Side-chain choices in a minibinder against a putative glyoxalase

The target is a putative glyoxalase/bleomycin resistance protein/dioxygenase from Actinomycetes: MSTITDIRTVGITTADQDKAIAFYRDTLGFDVRLDVDGPTRWIEVAPPGGGVSLALEAGDRPTGEISETGIRFTVPDAAAERDALSSGGVSVGELLRWPGVPPMFTFDDPDGNRFVIIEQAS

The starting design is a helical minibinder of 83 residues: PSLEELESLVDIDKISVSEMIEKAIELARKLGYEKLAKFLEEEKHSSFIRDAFGFYKEDYKKRGYKYISIFEIVKNVAKYVEQ

Structure prediction before any mutation:
């Protein structure tokens, strides 16, 4: 029997931590929960009120390559979110509107990390 | 139900999402849904499309079915992809 209680954080790689902070904070509206110095700079961001954080870890991100993170965000209105992100200059995929499937689309952060947004009405 | 529909039935507890997508591609081609087949072939590894098929699998489970009809999925999706 496992004693694991939570997933605390999920790491994603960025070539420029300051640029990444600006994207998640200013474009996605996330809180910067931690930004601390040490042997390496440790940064965590998360949606307001959200539990699990993203750790923005410094590393190599080849220009132009897309990396699927496997991370899914939920929003109350996917079409509205897609329009807002697109208007803000974010690379977004097509909005999927298949019957029986929640509306969904993808977006890429500045490092080419790809996320899925899934509609979940509040 | 047609023979093609019956042949598309798969055991919900034994099929993976990847296998569902491959069967959907094969059936789309057989039924002449070329745009759908091309789209699924291009997107079969994306989290996006894998999530969509996962939602179909969960829907069948919630309705209490033991089998998934790949034919039903393909016919429903083709309306939106083939125009």

The site combines strand residues of the target (R72, M104, F105, T106, V116 and I118) with a largely nonpolar loop running from L96 to P102, and E68 on another loop. The binder meets it mainly with helix 4, helped by helices 3 and 5. All structures and binding outcomes here come from computation, and none has been measured. Each mutant is made from the working design, the best so far, and is compared with it.

The first mutant, A to I at position 52, is predicted to lower affinity. In the starting design, A52 on helix 4 lies against target W98 and V101. Isoleucine is bulkier and branches close to the backbone, so it may not fit there, although the mutant gives no reliable bound structure in which to check. Alanine stays.

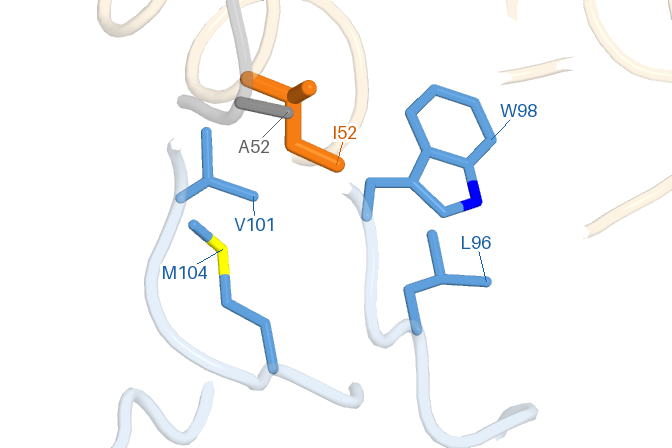
A to I at position 52, with the old side chain in gray, the new one in orange, and target L96, W98, V101 and M104 in blue. Dashes in these pictures mark polar contacts in a single prediction; the discussion ignores those that don't recur across predictions.

With D to P at position 51 in place, the binder is expected to underperform the working design. D51, on helix 4, forms a salt bridge with target R72. The mutant cannot be placed with confidence, but proline both removes the charge and tends to break helices, and either could explain the loss.

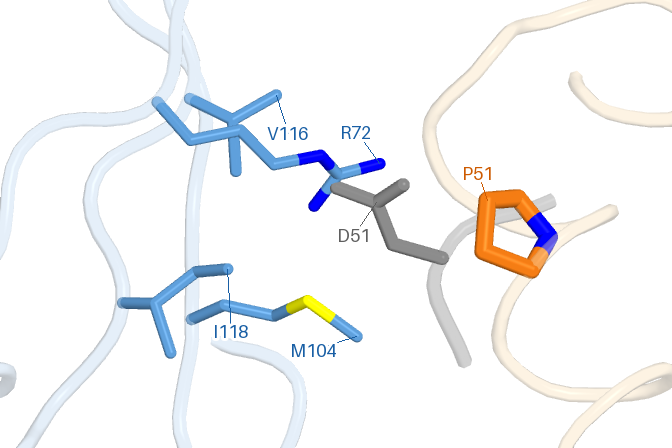
D to P at position 51, with target R72, M104, V116 and I118.

If the binder acquires A to F at position 52, the modelled complex becomes less stable. An aromatic ring replaces the methyl group that touches target W98 and V101, and its contacts are uncertain. As with isoleucine, crowding is a plausible cause.

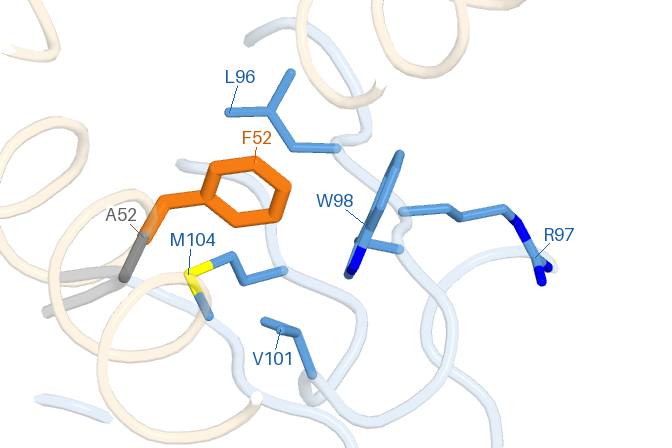
A to F at position 52, with target L96, R97, W98, V101 and M104.

When S to E at position 46 is introduced, predicted binding holds about steady. This binder loop serine only grazes target E68, and the glutamate finds no lasting partner. Binder F39 gains a contact with target L96, while binder S47 loses its backbone hydrogen bond to target E68 and binder I49 leaves target W98. The starting design remains the working design.

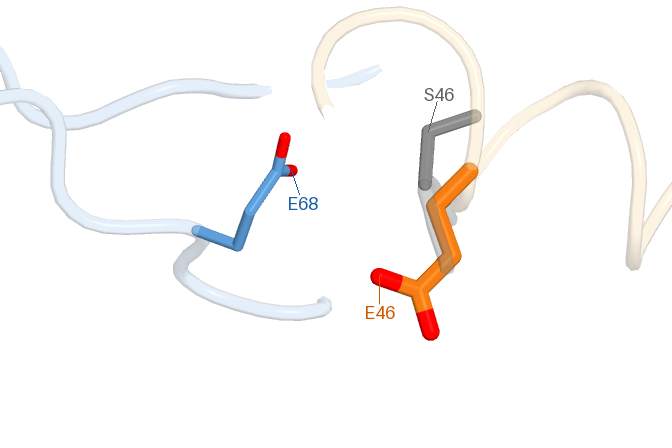
S to E at position 46, with target E68.

Assessed with Y to E at position 56, the binder is predicted to outperform the working design by a wide margin. Y56, on helix 4, rests on target V101 and hydrogen-bonds to the backbone of target P99. Glutamate keeps the V101 contact and gives up the hydrogen bond, while binder D59 now reaches target G100. Removing the large ring may let the helix settle against the loop, though the contacts alone do not explain so large a gain. The substitution is carried forward.

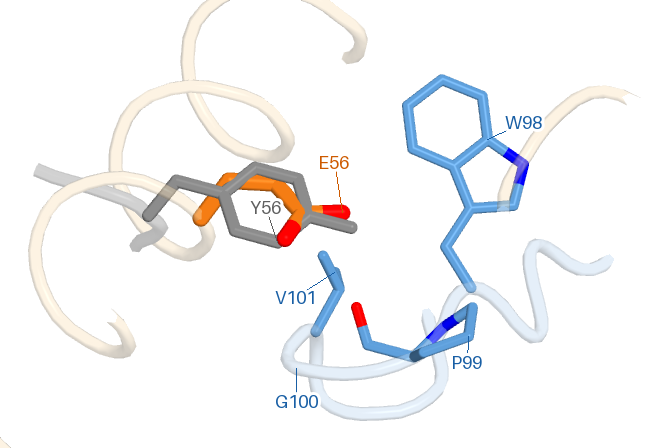
Y to E at position 56, with target W98, P99, G100 and V101.

On this new background, S to E at position 46 is predicted to lower affinity. Again the light touch on target E68 disappears, and binder I49 loses target W98. Repulsion between the new glutamate and E68 may contribute, but the earlier neutral result suggests that any cost depends on the rest of the binder. Serine stays.

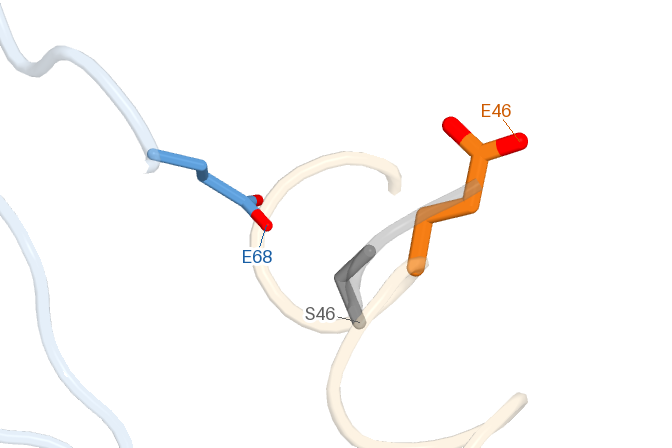
S to E at position 46, shown beside target E68.

With F to L at position 55, the binder is expected to fall far short of the working design. F55 extends from helix 4 across target V101, P102, M104 and I118, linking the loop and strand parts of the site. Leucine is also nonpolar but probably cannot cover this patch as a flat ring does. No dependable bound arrangement emerges for the mutant.

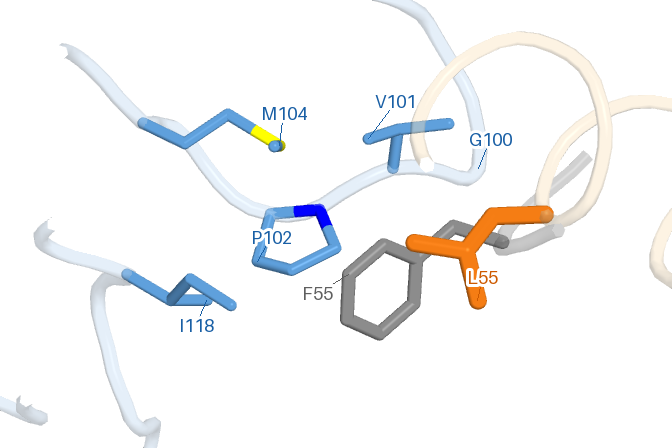
F to L at position 55, with target V101, P102, M104 and I118.

Assuming the binder acquires E to L at position 56, the computed complex is much more stable. Where glutamate touches only target V101, leucine lies against both V101 and W98. A medium-sized nonpolar side chain likely suits this surface because it covers the valine and the indole ring without bringing a charge near them. This mutant becomes the working design.

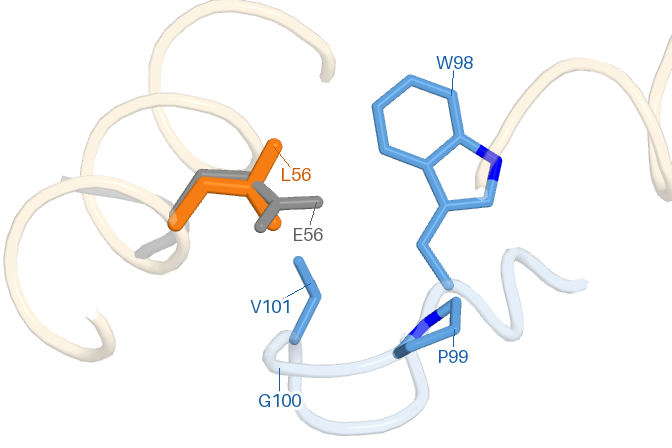
E to L at position 56, with target W98, P99, G100 and V101.

When F to H at position 55 enters the working design, predicted binding declines sharply. Histidine keeps the contacts with target V101 and P102 but loses M104 and I118 on the strands. Its smaller, more polar ring appears to be a poor match for this hydrophobic patch.

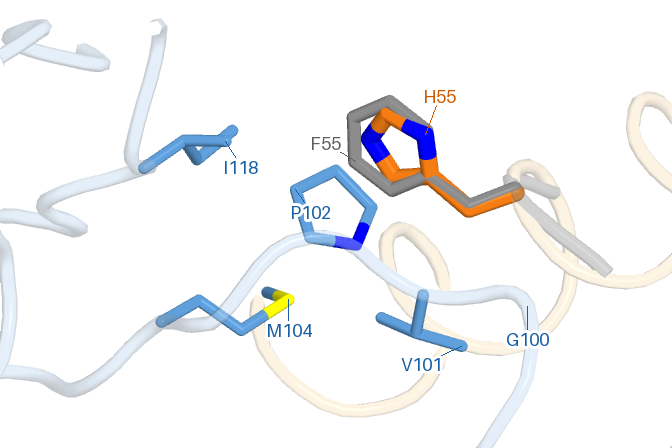
F to H at position 55, with target V101, P102, M104 and I118.

Evaluated with F to L at position 48, the binder is predicted to outperform the working design. From helix 4, leucine meets target L96, M104, F105 and T106, just as phenylalanine does. The differences lie about a helical turn away, where binder D51 gains a contact with target M104 and binder A52 with target L96. The smaller side chain may allow the helix to sit more snugly. L48 is carried forward alongside L56.

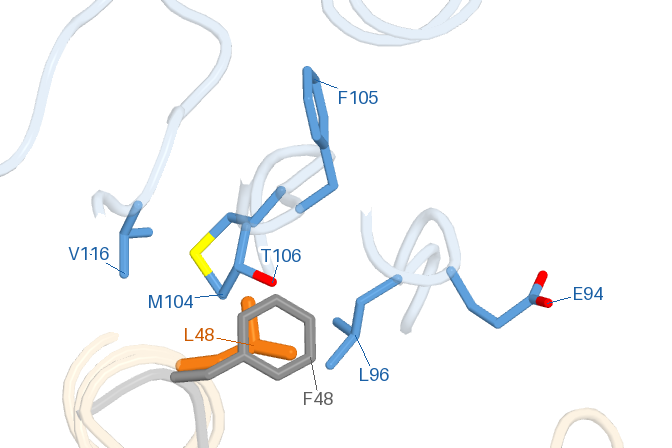
F to L at position 48, with target L96, M104, F105 and T106.

The mutant with F to D at position 53 is computed to have much lower affinity. F53, on helix 4, presses against target W98, whereas aspartate makes no persistent contact. Binder L56 also loses W98, and target L96 trades its contact with binder A52 for one with binder F39. A short, charged side chain probably disrupts the nonpolar cluster around the tryptophan.

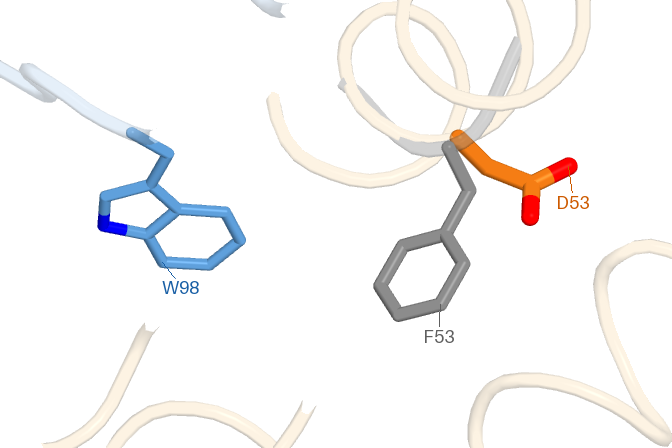
F to D at position 53, with target W98.

With V to L at position 77 in place, the binder is expected to underperform the working design. Both residues reach target W98 from helix 5, but in the mutant, binder A52 loses target L96 and binder L56 loses target W98. The longer side chain may keep its own contact at the expense of the fit of helix 4.

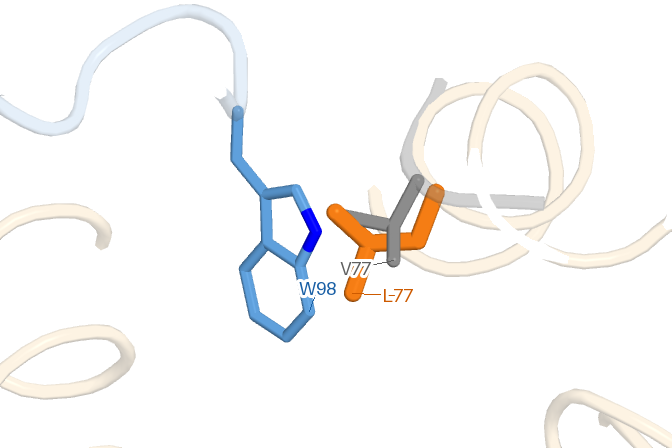
V to L at position 77, with target W98.

Should the binder acquire F to N at position 53, the modelled complex is far less stable. The ring that lies against target W98 is gone, and the mutant's placement is too uncertain to assign new contacts. Asparagine is uncharged yet fares badly, as aspartate does, which points to loss of the large nonpolar group as the shared problem.

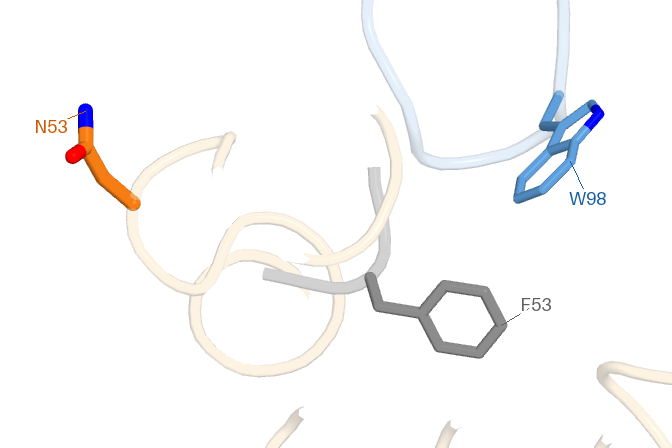
F to N at position 53, with the mutant laid onto the earlier design's pose beside target W98.

When F to W at position 55 is introduced, predicted binding declines. Tryptophan retains target V101 and P102 but, despite its size, loses M104 and I118. The penalty is milder than those seen earlier for leucine and histidine, so a large ring may be a partial substitute, while the shape of phenylalanine seems to fit best.

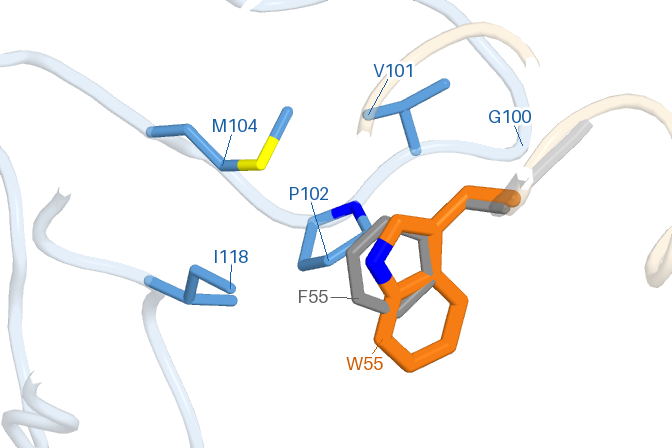
F to W at position 55, with target V101, P102, M104 and I118.

Assessed with L to A at position 56, the binder is predicted to trail the working design. Leucine lies against target W98 and V101, while alanine merely brushes G100 and V101. Binder N76 gains a contact with target P99, but binder Y80 loses one with target W98. A methyl group appears too short to cover this part of the loop, and leucine stays.

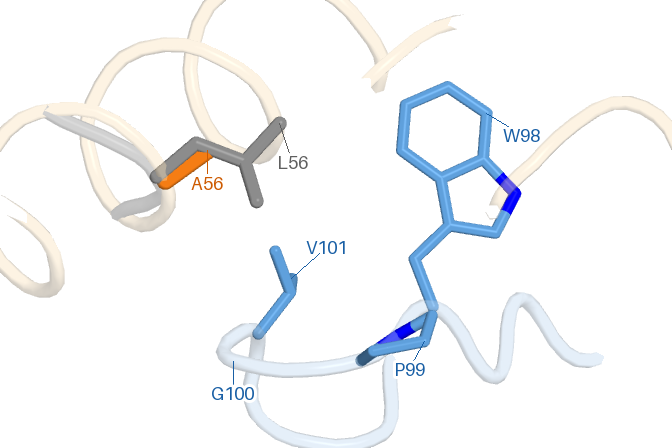
L to A at position 56, with target W98, P99, G100 and V101.

The mutant with A to L at position 52 is predicted to lose a great deal of affinity. Alanine now sits against target L96 and W98. Leucine keeps W98, loses L96 and reaches target V101 and M104, while binder I49 parts from W98. The added bulk probably displaces the helix, a reminder that reaching new neighbors need not improve the overall fit.

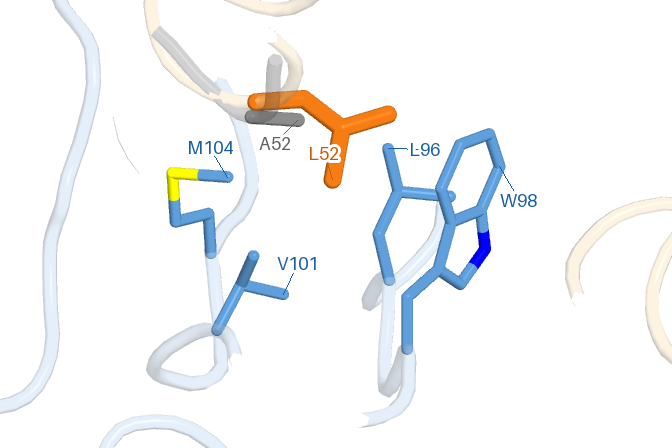
A to L at position 52, with target L96, W98, V101 and M104.

The best design overall carries F to L at position 48 and Y to L at position 56, the latter by way of glutamate. It is predicted to bind far better than the starting design, and its interface is modelled with confidence.

Its sequence is: PSLEELESLVDIDKISVSEMIEKAIELARKLGYEKLAKFLEEEKHSSLIRDAFGFLKEDYKKRGYKYISIFEIVKNVAKYVEQ

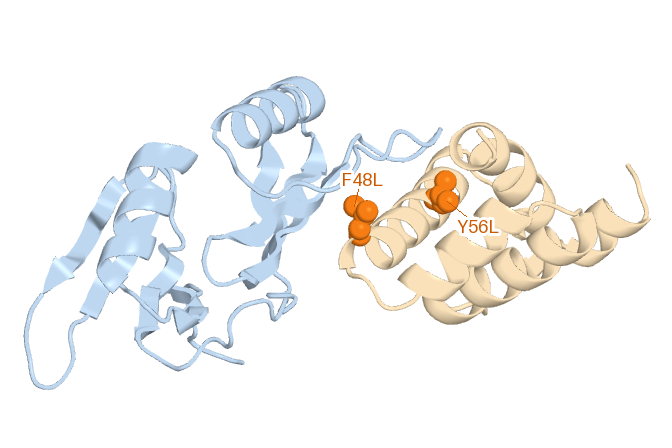
The whole final complex, with the target in pale blue, the binder in pale orange, and the side chains that differ from the start as orange spheres.

For this target, the predictions favor a closely fitted nonpolar face on helix 4. They prefer leucine to phenylalanine at binder position 48, against target L96 and the strand from M104 to T106. At position 56, against target W98 and V101, they prefer leucine to tyrosine, glutamate or alanine. Position 52 does best as a small alanine, and positions 53 and 55 as phenylalanines, the first on target W98 and the second spanning target V101, P102, M104 and I118.

Binder F39, I49, V77 and Y80 complete the packing around target W98. The favored design also keeps hydrogen bonds from binder S47 to target E68 and the salt bridge from binder D51 to target R72. The predictions argue against extra bulk at binder positions 52 and 77, short polar side chains at 53, leucine, histidine or tryptophan at 55, proline at 51, and glutamate at 46, which is neutral at best.